Mutating a minibinder against ureidoglycolate hydrolase

The target was ureidoglycolate hydrolase from Rhodocyclales.

Target sequence: MNGGLHLLPALPLSAEAFAPFGQVIECAGHAGYAINEGSSQRFTDLAQLEADAEGRLALSIFRAEARQAPFALSCLERHPLGSQAFMPLHGQAFLVVVAETRPTSARAAPESLRVFVSNGRQGINFRRGVWHHPLLALSAGDFLVADRLGPGDNCEAVDIAGWQVGIAR

Starting minibinder sequence: SDEELQEAAKKEIEALAKFGILILEKNFTEKALKNILEDFEDIMKNLNEEVKKKAEEAMKKVVEVYKKARQ

Predicted structure:
């Protein structure tokens, strides 16, 4: 039942398209270099992690269940005190929903909503304060998450059901 | 800079108008119209008269689409 919803396509996740929102964590497109006498390759600086002065970065596991279509979008959130990175641990694809921030009010811009789908070999890092939808896993699986722990409110949420948008199948 | 902010706002106004028309063609309710108009008002806060005038023209176009959809 998608009467009245404007349906957004899920476009392939790419570093170029995601650049306004953060970084894509992937080896593709990066020059690695040999380390440990050639027994490994290092791909450096794939995500720029952030925390405010009172916080620290920590690693967590998010154990996600598969979400099912149709995806009517009802909320966005942002983390004003730090970045948030997700890396799938089992090669699973997931959806990424983001919106640009209006420069003057810091509100999410509905016309800028974008949906990406990862290819199973990609993670992402949301820059500090980027509007995004909570994790949308397409199959059950674990994600390694790097984000900020500390005092203060680090989750701002907004109800976007009134935008009347969803994700196309 | 202030000039960059004004130029960004012009682009936002154009994109919001397109988005608003698409939403209203699918769902022409007063709530949908109100939400779109509030975003135009948010964009034009603290901006120069040129940007404000552009936003007002875009809002009029969105309202016309709404009125036609309700006929």
């Amino acid at each position: 039942m998608n009467g009245g919803l404007h349906l957004l396509p899920a476009l392939p996740l790419s570093a170029e398209a995601f650049a306004p929102f953060g970084q894509v964590i992937e080896c593709a497109g990066h020059a690695g270099y040999a380390i440990n006498e050639g027994s490994s390759q290092r791909f450096t600086d794939l995500a720029q992690l952030e925390a405010d002065a009172e916080g620290r970065l920590a690693l967590s596991i998010f154990r996600a269940e598969a979400r099912q279509a149709p995806f009517a979008l009802s909320c966005l959130e942002r983390h004003p005190l730090g970045s948030q990175a997700f890396m799938p641990l089992h090669g699973q694809a997931f959806l990424v929903v983001v919106a640009e921030t209006r420069p003057t009010s810091a509100r999410a811009a509905p016309e800028s909503l974008r949906v990406f789908v990862s290819n199973g070999r990609q993670g992402i890092n949301f820059r500090r304060g980027v509007w995004h939808h909570p994790l949308l896993a397409l199959s059950a699986g674990d994600f390694l998450v790097a984000d900020r722990l500390g005092p203060g409110d680090n989750c701002e949420a907004v109800d976007i059901a009134g935008w009347q948008v969803g994700i196309a199948r | 800079s202030d000039e960059e902010l004004q130029e960004a706002a012009k682009k936002e106004i154009e994109a919001l108008a397109k988005f608003g028309i698409l939403i209203l063609e699918k769902n022409f309710t007063e709530k949908a119209l109100k939400n779109i108009l509030e975003d135009f008002e948010d964009i034009m806060k603290n901006l120069n008269e040129e940007v404000k005038k552009k936003a007002e023209e875009a809002m009029k176009k969105v309202v016309e689409v709404y009125k036609k959809a309700r006929q």

All structures and binding outcomes here came from computational prediction, and none was measured.

When L16N was put into the binder's first helix, predicted affinity for the target fell sharply. Leu16 had rested against the target's Glu111, and with asparagine there the complex could not be modelled reliably. Glutamate has a hydrocarbon stretch beneath its charged tip, which a leucine probably covers better than a short, polar amide does.

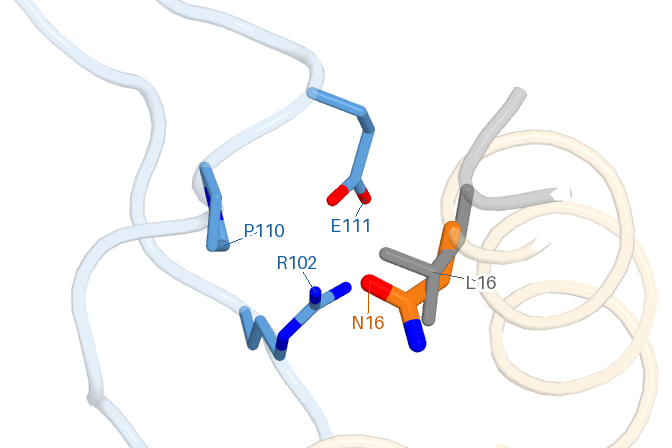
L16N near the target's Arg102, Pro110 and Glu111, with the old side chain in gray, the new one in orange and target residues in blue. In every panel, a dashed line is a polar contact in that particular model; a bond that most other predictions lack is treated as absent in the text.

K26Y, applied to the starting design, yielded a much looser binder in the prediction. Lys26, late in the first helix, had lain against Gly4 and Leu5 near the target's N terminus. The tyrosine variant found no convincing placement, perhaps because a rigid ring cannot follow that stretch of chain as a flexible side chain can.

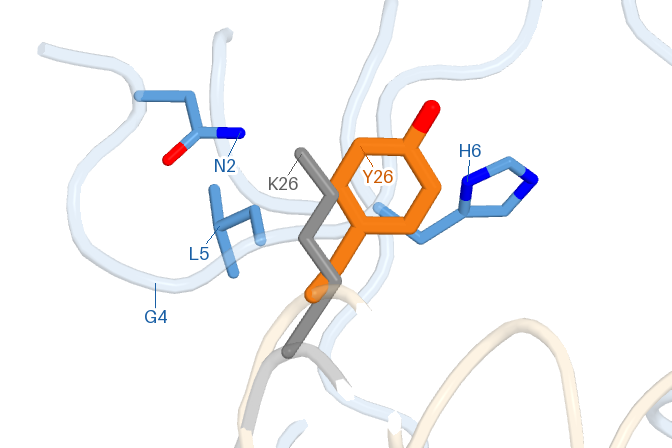
K26Y beside the target's Asn2, Gly4, Leu5 and His6.

In the D39E variant, predicted recognition of the target was greatly improved. Asp39, in the binder's second helix, had formed salt bridges with the target's Arg102 and Arg107 and touched its Pro110. Glutamate kept all of these and also reached the target's Trp163, while the binder's Leu22 came into contact with the target's His6. The extra methylene probably let the same charge meet the arginines more comfortably. This variant became the working design.

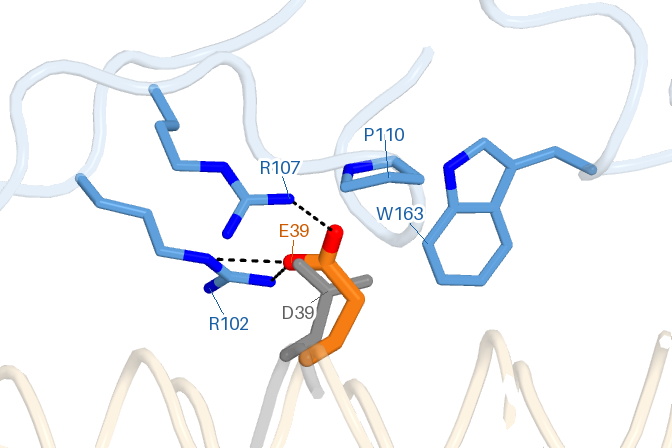
D39E with the target's Arg102, Arg107, Pro110 and Trp163.

With N27R added to the working design, modelled affinity fell. Asn27, in the loop after the binder's first helix, had hydrogen-bonded to the target's Gln164. Arginine only leaned on that residue, and the neighboring Lys26 lost touch with the target's Leu5. A compact side chain seemed better suited to holding this loop close, and the mutation was dropped.

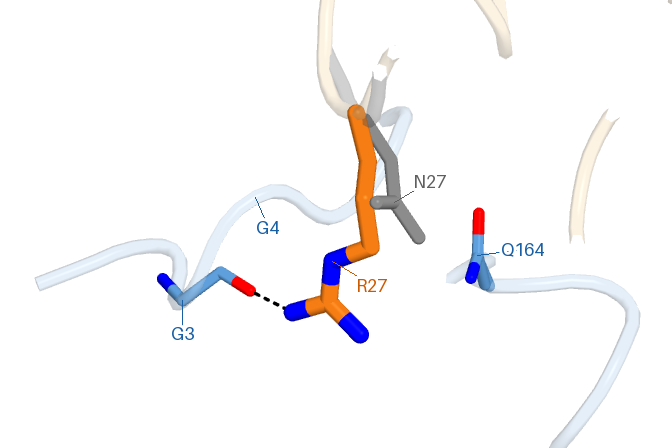
N27R near the target's Gly3, Gly4 and Gln164.

I36Q yielded a binder predicted to be looser than the working design. Ile36, in the second helix, had only grazed the target's Trp163, and glutamine made no lasting contact with the target. The binder's Lys26 again slipped off the target's Leu5. With so little direct contact at stake, the isoleucine may have mattered mainly as hydrophobic support for the binder's own fold.

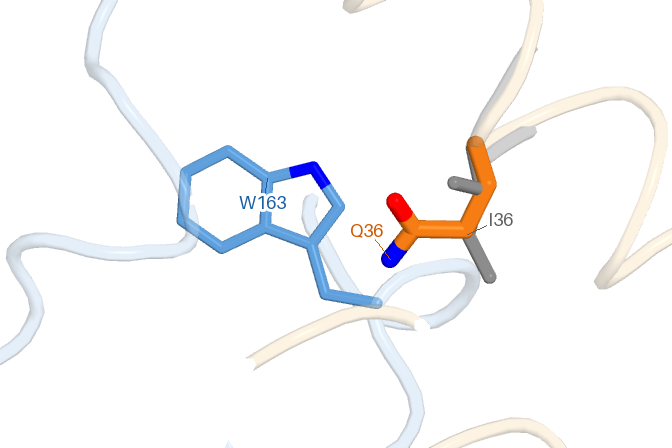
I36Q next to the target's Trp163.

In the L5I+L16V+K26M+N35Q variant, computed recognition was far poorer than in the working design. In the first helix, the binder's Leu5 had covered the target's Pro103 and Thr104, whereas isoleucine only brushed Thr104. Val16 still met the target's Glu111, and Met26 lay on the target's Leu5 and His6, having left Gly4. In the second helix, Gln35 kept asparagine's hydrogen bond to the backbone of the target's Gly162 and added one to that of Trp163. The thinner packing at position 5, or two new beta-branched residues in a helix, could have outweighed that gain, but no single mutation could be blamed.

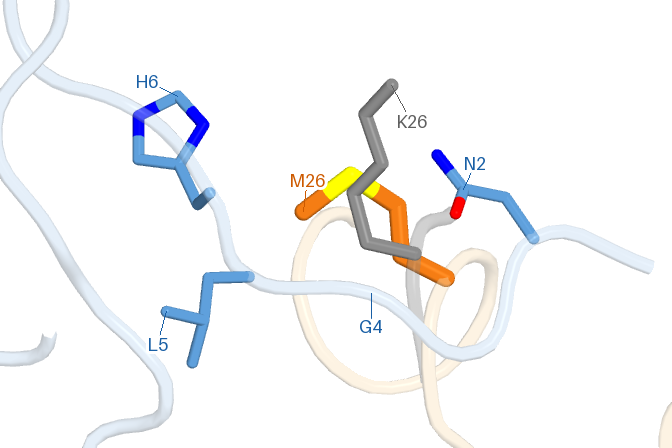
K26M, one of the combined mutations, with the target's Asn2, Gly4, Leu5 and His6.

When A15M+F19Y+E39R+I43L went into the binder, expected affinity dropped steeply, and no dependable arrangement of the complex emerged. In the first helix, Ala15 had just reached the target's Glu111, and Phe19 had nestled among its Pro110, Glu111, Trp163 and Val165. In the second, Ile43 had rested on the target's Arg102, and Glu39 had paired with Arg102 and Arg107. Placing a positive charge against those arginines was the likeliest culprit, although a bulkier residue 15 or a hydroxyl on residue 19 might also have hurt. Their effects were not separated.

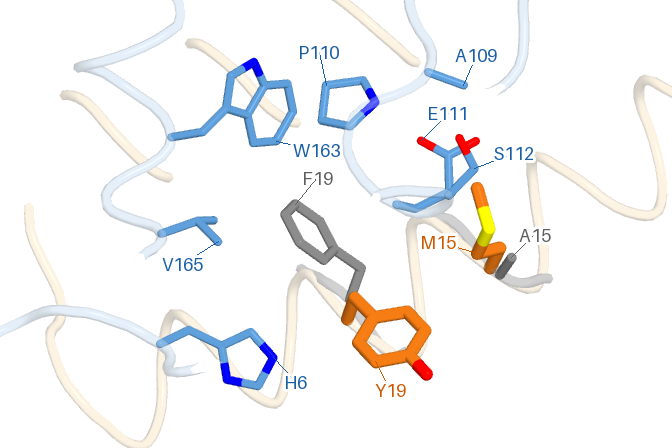
F19Y and A15M, with the variant laid onto the earlier design's pose, near the target's His6, Pro110, Glu111, Trp163 and Val165.

I23N, applied to the first helix, yielded a weaker binder in the model. Ile23 had packed against the target's His6. Asparagine left it and hydrogen-bonded to the backbone of the target's Trp163, while the binder's Phe19 picked up a contact with His6. The new bond apparently did not make up for isoleucine's nonpolar fit against the histidine ring.

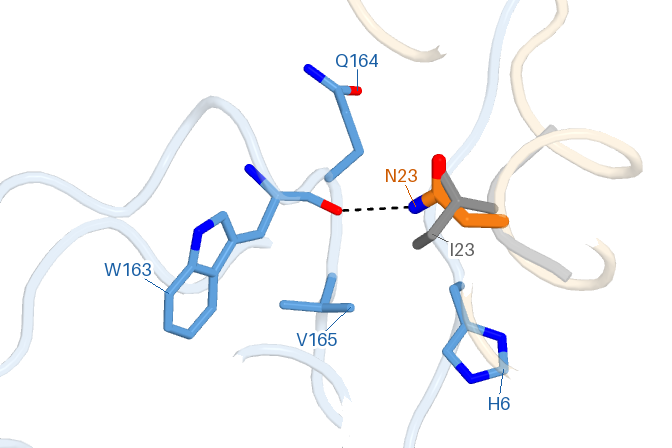
I23N among the target's His6, Trp163, Gln164 and Val165.

In the E12Y variant, predicted recognition was much poorer than in the working design. Glu12, in the first helix, had formed a salt bridge with the target's Arg102 while sitting near the like charge of its Glu111. Tyrosine removed both the attraction and the repulsion, and the binder no longer docked convincingly. This suggested that the salt bridge was worth more than the repulsion cost, though the ring's bulk may have contributed.

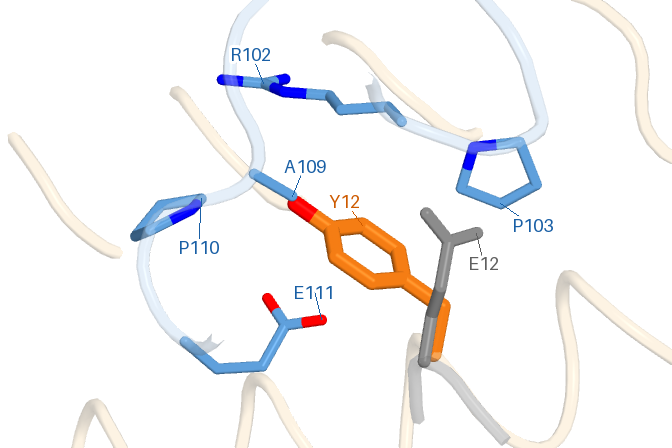
E12Y near the target's Arg102, Pro103, Pro110 and Glu111.

When E12D was put in instead, computed affinity also fell sharply. Aspartate still paired with the target's Arg102 and still lay near Glu111, and the binder's Lys26 gained a contact with the target's His6. The contacts did not explain the loss. Aspartate's shorter reach and lower helix propensity were possible causes, and charge alone was evidently not enough.

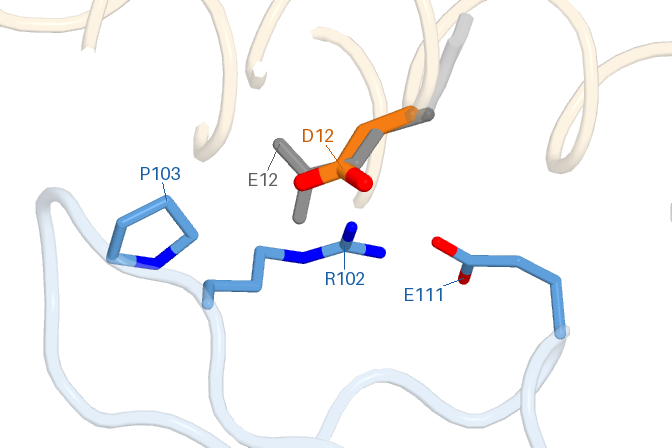
E12D with the target's Arg102, Pro103 and Glu111.

A69L, applied to the third helix, yielded a binder predicted to be tighter. Neither alanine nor leucine kept any contact with the target, so the interface offered no explanation. The larger side chain may have packed the binder's helices together more firmly. The working design now carried D39E+A69L.

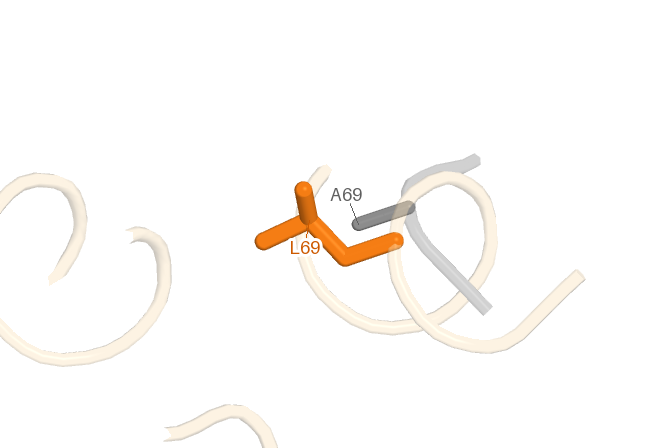
A69L, with no target residue close enough to be drawn.

In the A32V variant, modelled recognition was about equal to that of the working design. Ala32, in the second helix, had stayed clear of the target, and valine just skimmed the target's Gln164. So marginal a contact seemed to add little, and alanine was retained.

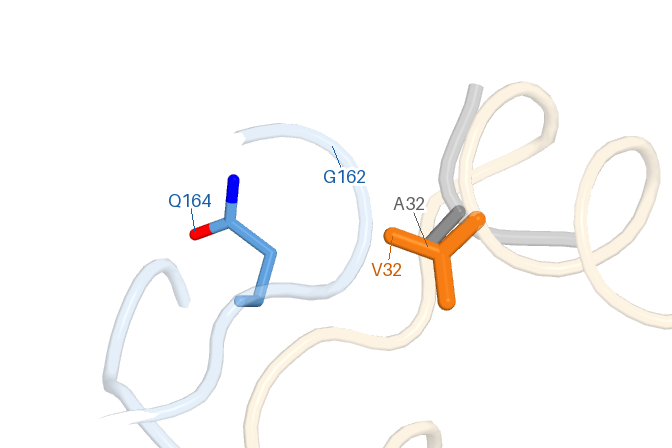
A32V near the target's Gly162 and Gln164.

When A15S was put into the first helix, predicted affinity held roughly steady. Serine sat against the target's Glu111 as alanine had, with no new hydrogen bond. The site appeared to accept either small residue, and the working design stayed as it was.

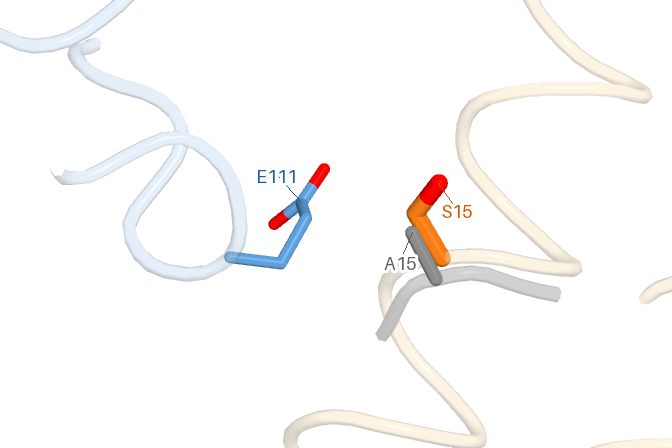
A15S beside the target's Glu111.

I23L yielded a looser binder in the prediction. Leucine gave up isoleucine's contact with the target's His6 and settled on its Trp163. Since the two side chains are similar in size and hydrophobicity, the position of the branch probably decided which way the residue packed.

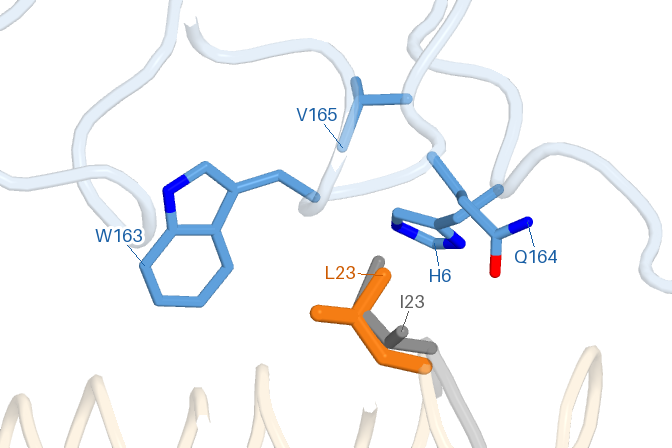
I23L among the target's His6, Trp163, Gln164 and Val165.

In the L22E+K26E+N27D+F28P variant, predicted recognition was improved over the working design. In the first helix, Glu22 preserved leucine's packing on the target's His6 and added a hydrogen bond to it. Glu26 kept lysine's contacts with the target's Gly4 and Leu5, extended them to Asn2 and His6, and hydrogen-bonded to Asn2. In the loop, Asp27 touched the target's Gly4 and held its Gln164 through a backbone hydrogen bond, where asparagine had both bonded to and packed on Gln164. Pro28, like the phenylalanine before it, stayed off the target, but it may have stiffened the loop, in which the binder's Thr29 now also bonded to Gln164. The richer polar network plausibly explained the gain, though no one mutation could be credited. All four were carried into the working design.

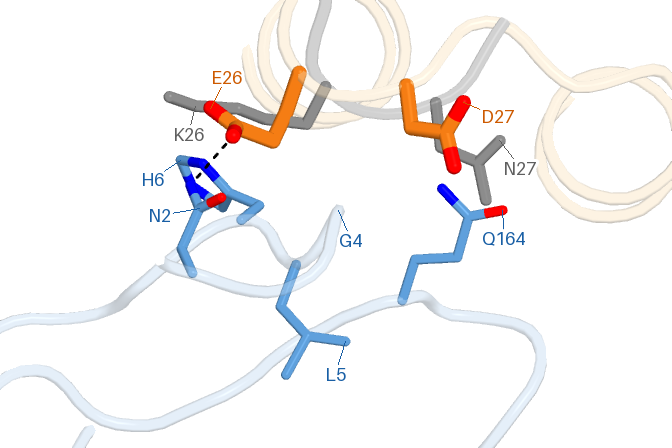
K26E and N27D with the target's Asn2, Gly4, Leu5, His6 and Gln164.

When L16K was put into this design, expected affinity fell a long way. Leucine had packed on the target's Glu111, and although lysine might have paired with that acid, the variant had no reliable docked position. As with asparagine, the loss of a hydrophobic side chain was the likely cause. The nearby Arg102 of the target may also have repelled the lysine.

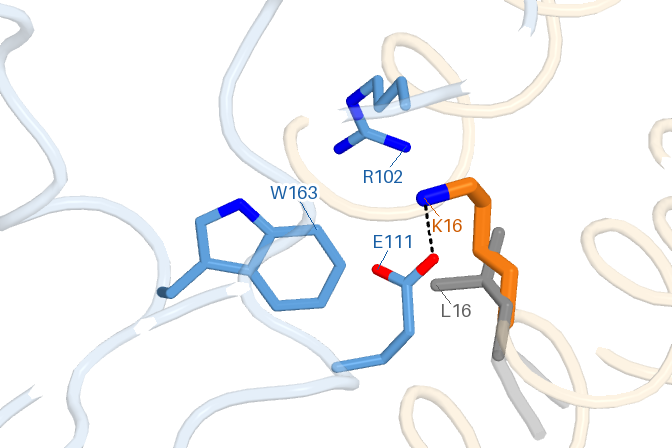
L16K near the target's Arg102, Glu111 and Trp163.

I23Y, applied to the working design, yielded a far looser binder in the model. Ile23 had lain against the target's His6 and Gln164. Tyrosine kept His6, traded Gln164 for Trp163 and hydrogen-bonded to the Trp163 backbone. Elsewhere, the binder's Glu12 gained contact with the target's Pro103 and Glu26 bonded to His6, but Phe19 came off the target's Val165 and Glu22 lost His6 entirely. The large ring seemed to have pushed its neighbors out of place, and isoleucine was kept.

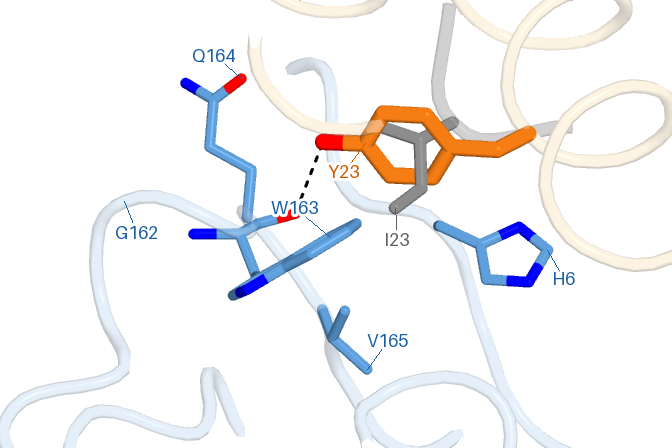
I23Y among the target's His6, Gly162, Trp163, Gln164 and Val165.

The best design overall was L22E+K26E+N27D+F28P+D39E+A69L. It had a confidently modelled interface and was predicted to bind far better than the starting design.

Final sequence: SDEELQEAAKKEIEALAKFGIEILEEDPTEKALKNILEEFEDIMKNLNEEVKKKAEEAMKKVVEVYKKLRQ

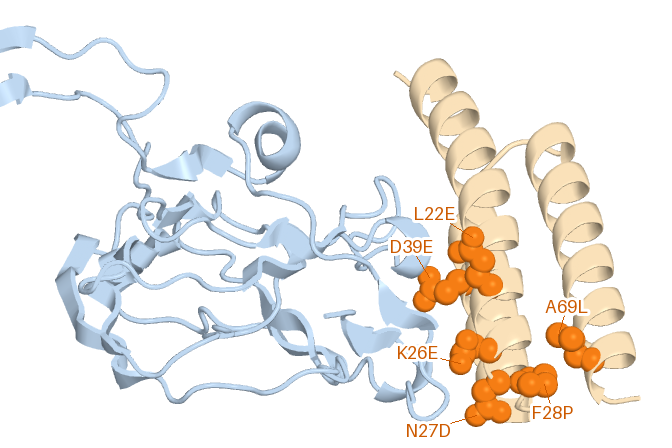
The whole final complex, with the target in pale blue, the binder in pale orange and side chains that differ from the start as orange spheres.

Against this target, the predictions favored acidic side chains facing its Arg102 and Arg107, with glutamate clearly preferred to aspartate at binder positions 12 and 39. The binder's Asp42 joined that cluster and hydrogen-bonded to the target's Ser105, while Asn35 held the backbone of the target's Gly162. They also favored hydrophobic packing from the first helix: Leu16 on the target's Glu111 and Ile23 on its His6, with a small residue sufficing at 15. The binder's Phe19 on the target's Pro110 and Val165, Leu5 on Pro103 and Thr104, and Ile43 on Arg102 completed that surface, though none was tested alone. Near the target's N terminus and Gln164, the models favored Glu22, Glu26, Asp27 and Pro28 as a set, and away from the interface they preferred leucine at 69.

The predictions argued against asparagine or lysine at 16, tyrosine at 12 or 26, arginine at 27, glutamine at 36 and, less certainly, a positive charge at 39. Every replacement tried for Ile23 reached the target's Trp163 and still lowered predicted affinity, so a new contact was a poor trade there when it disturbed the fit around the target's His6.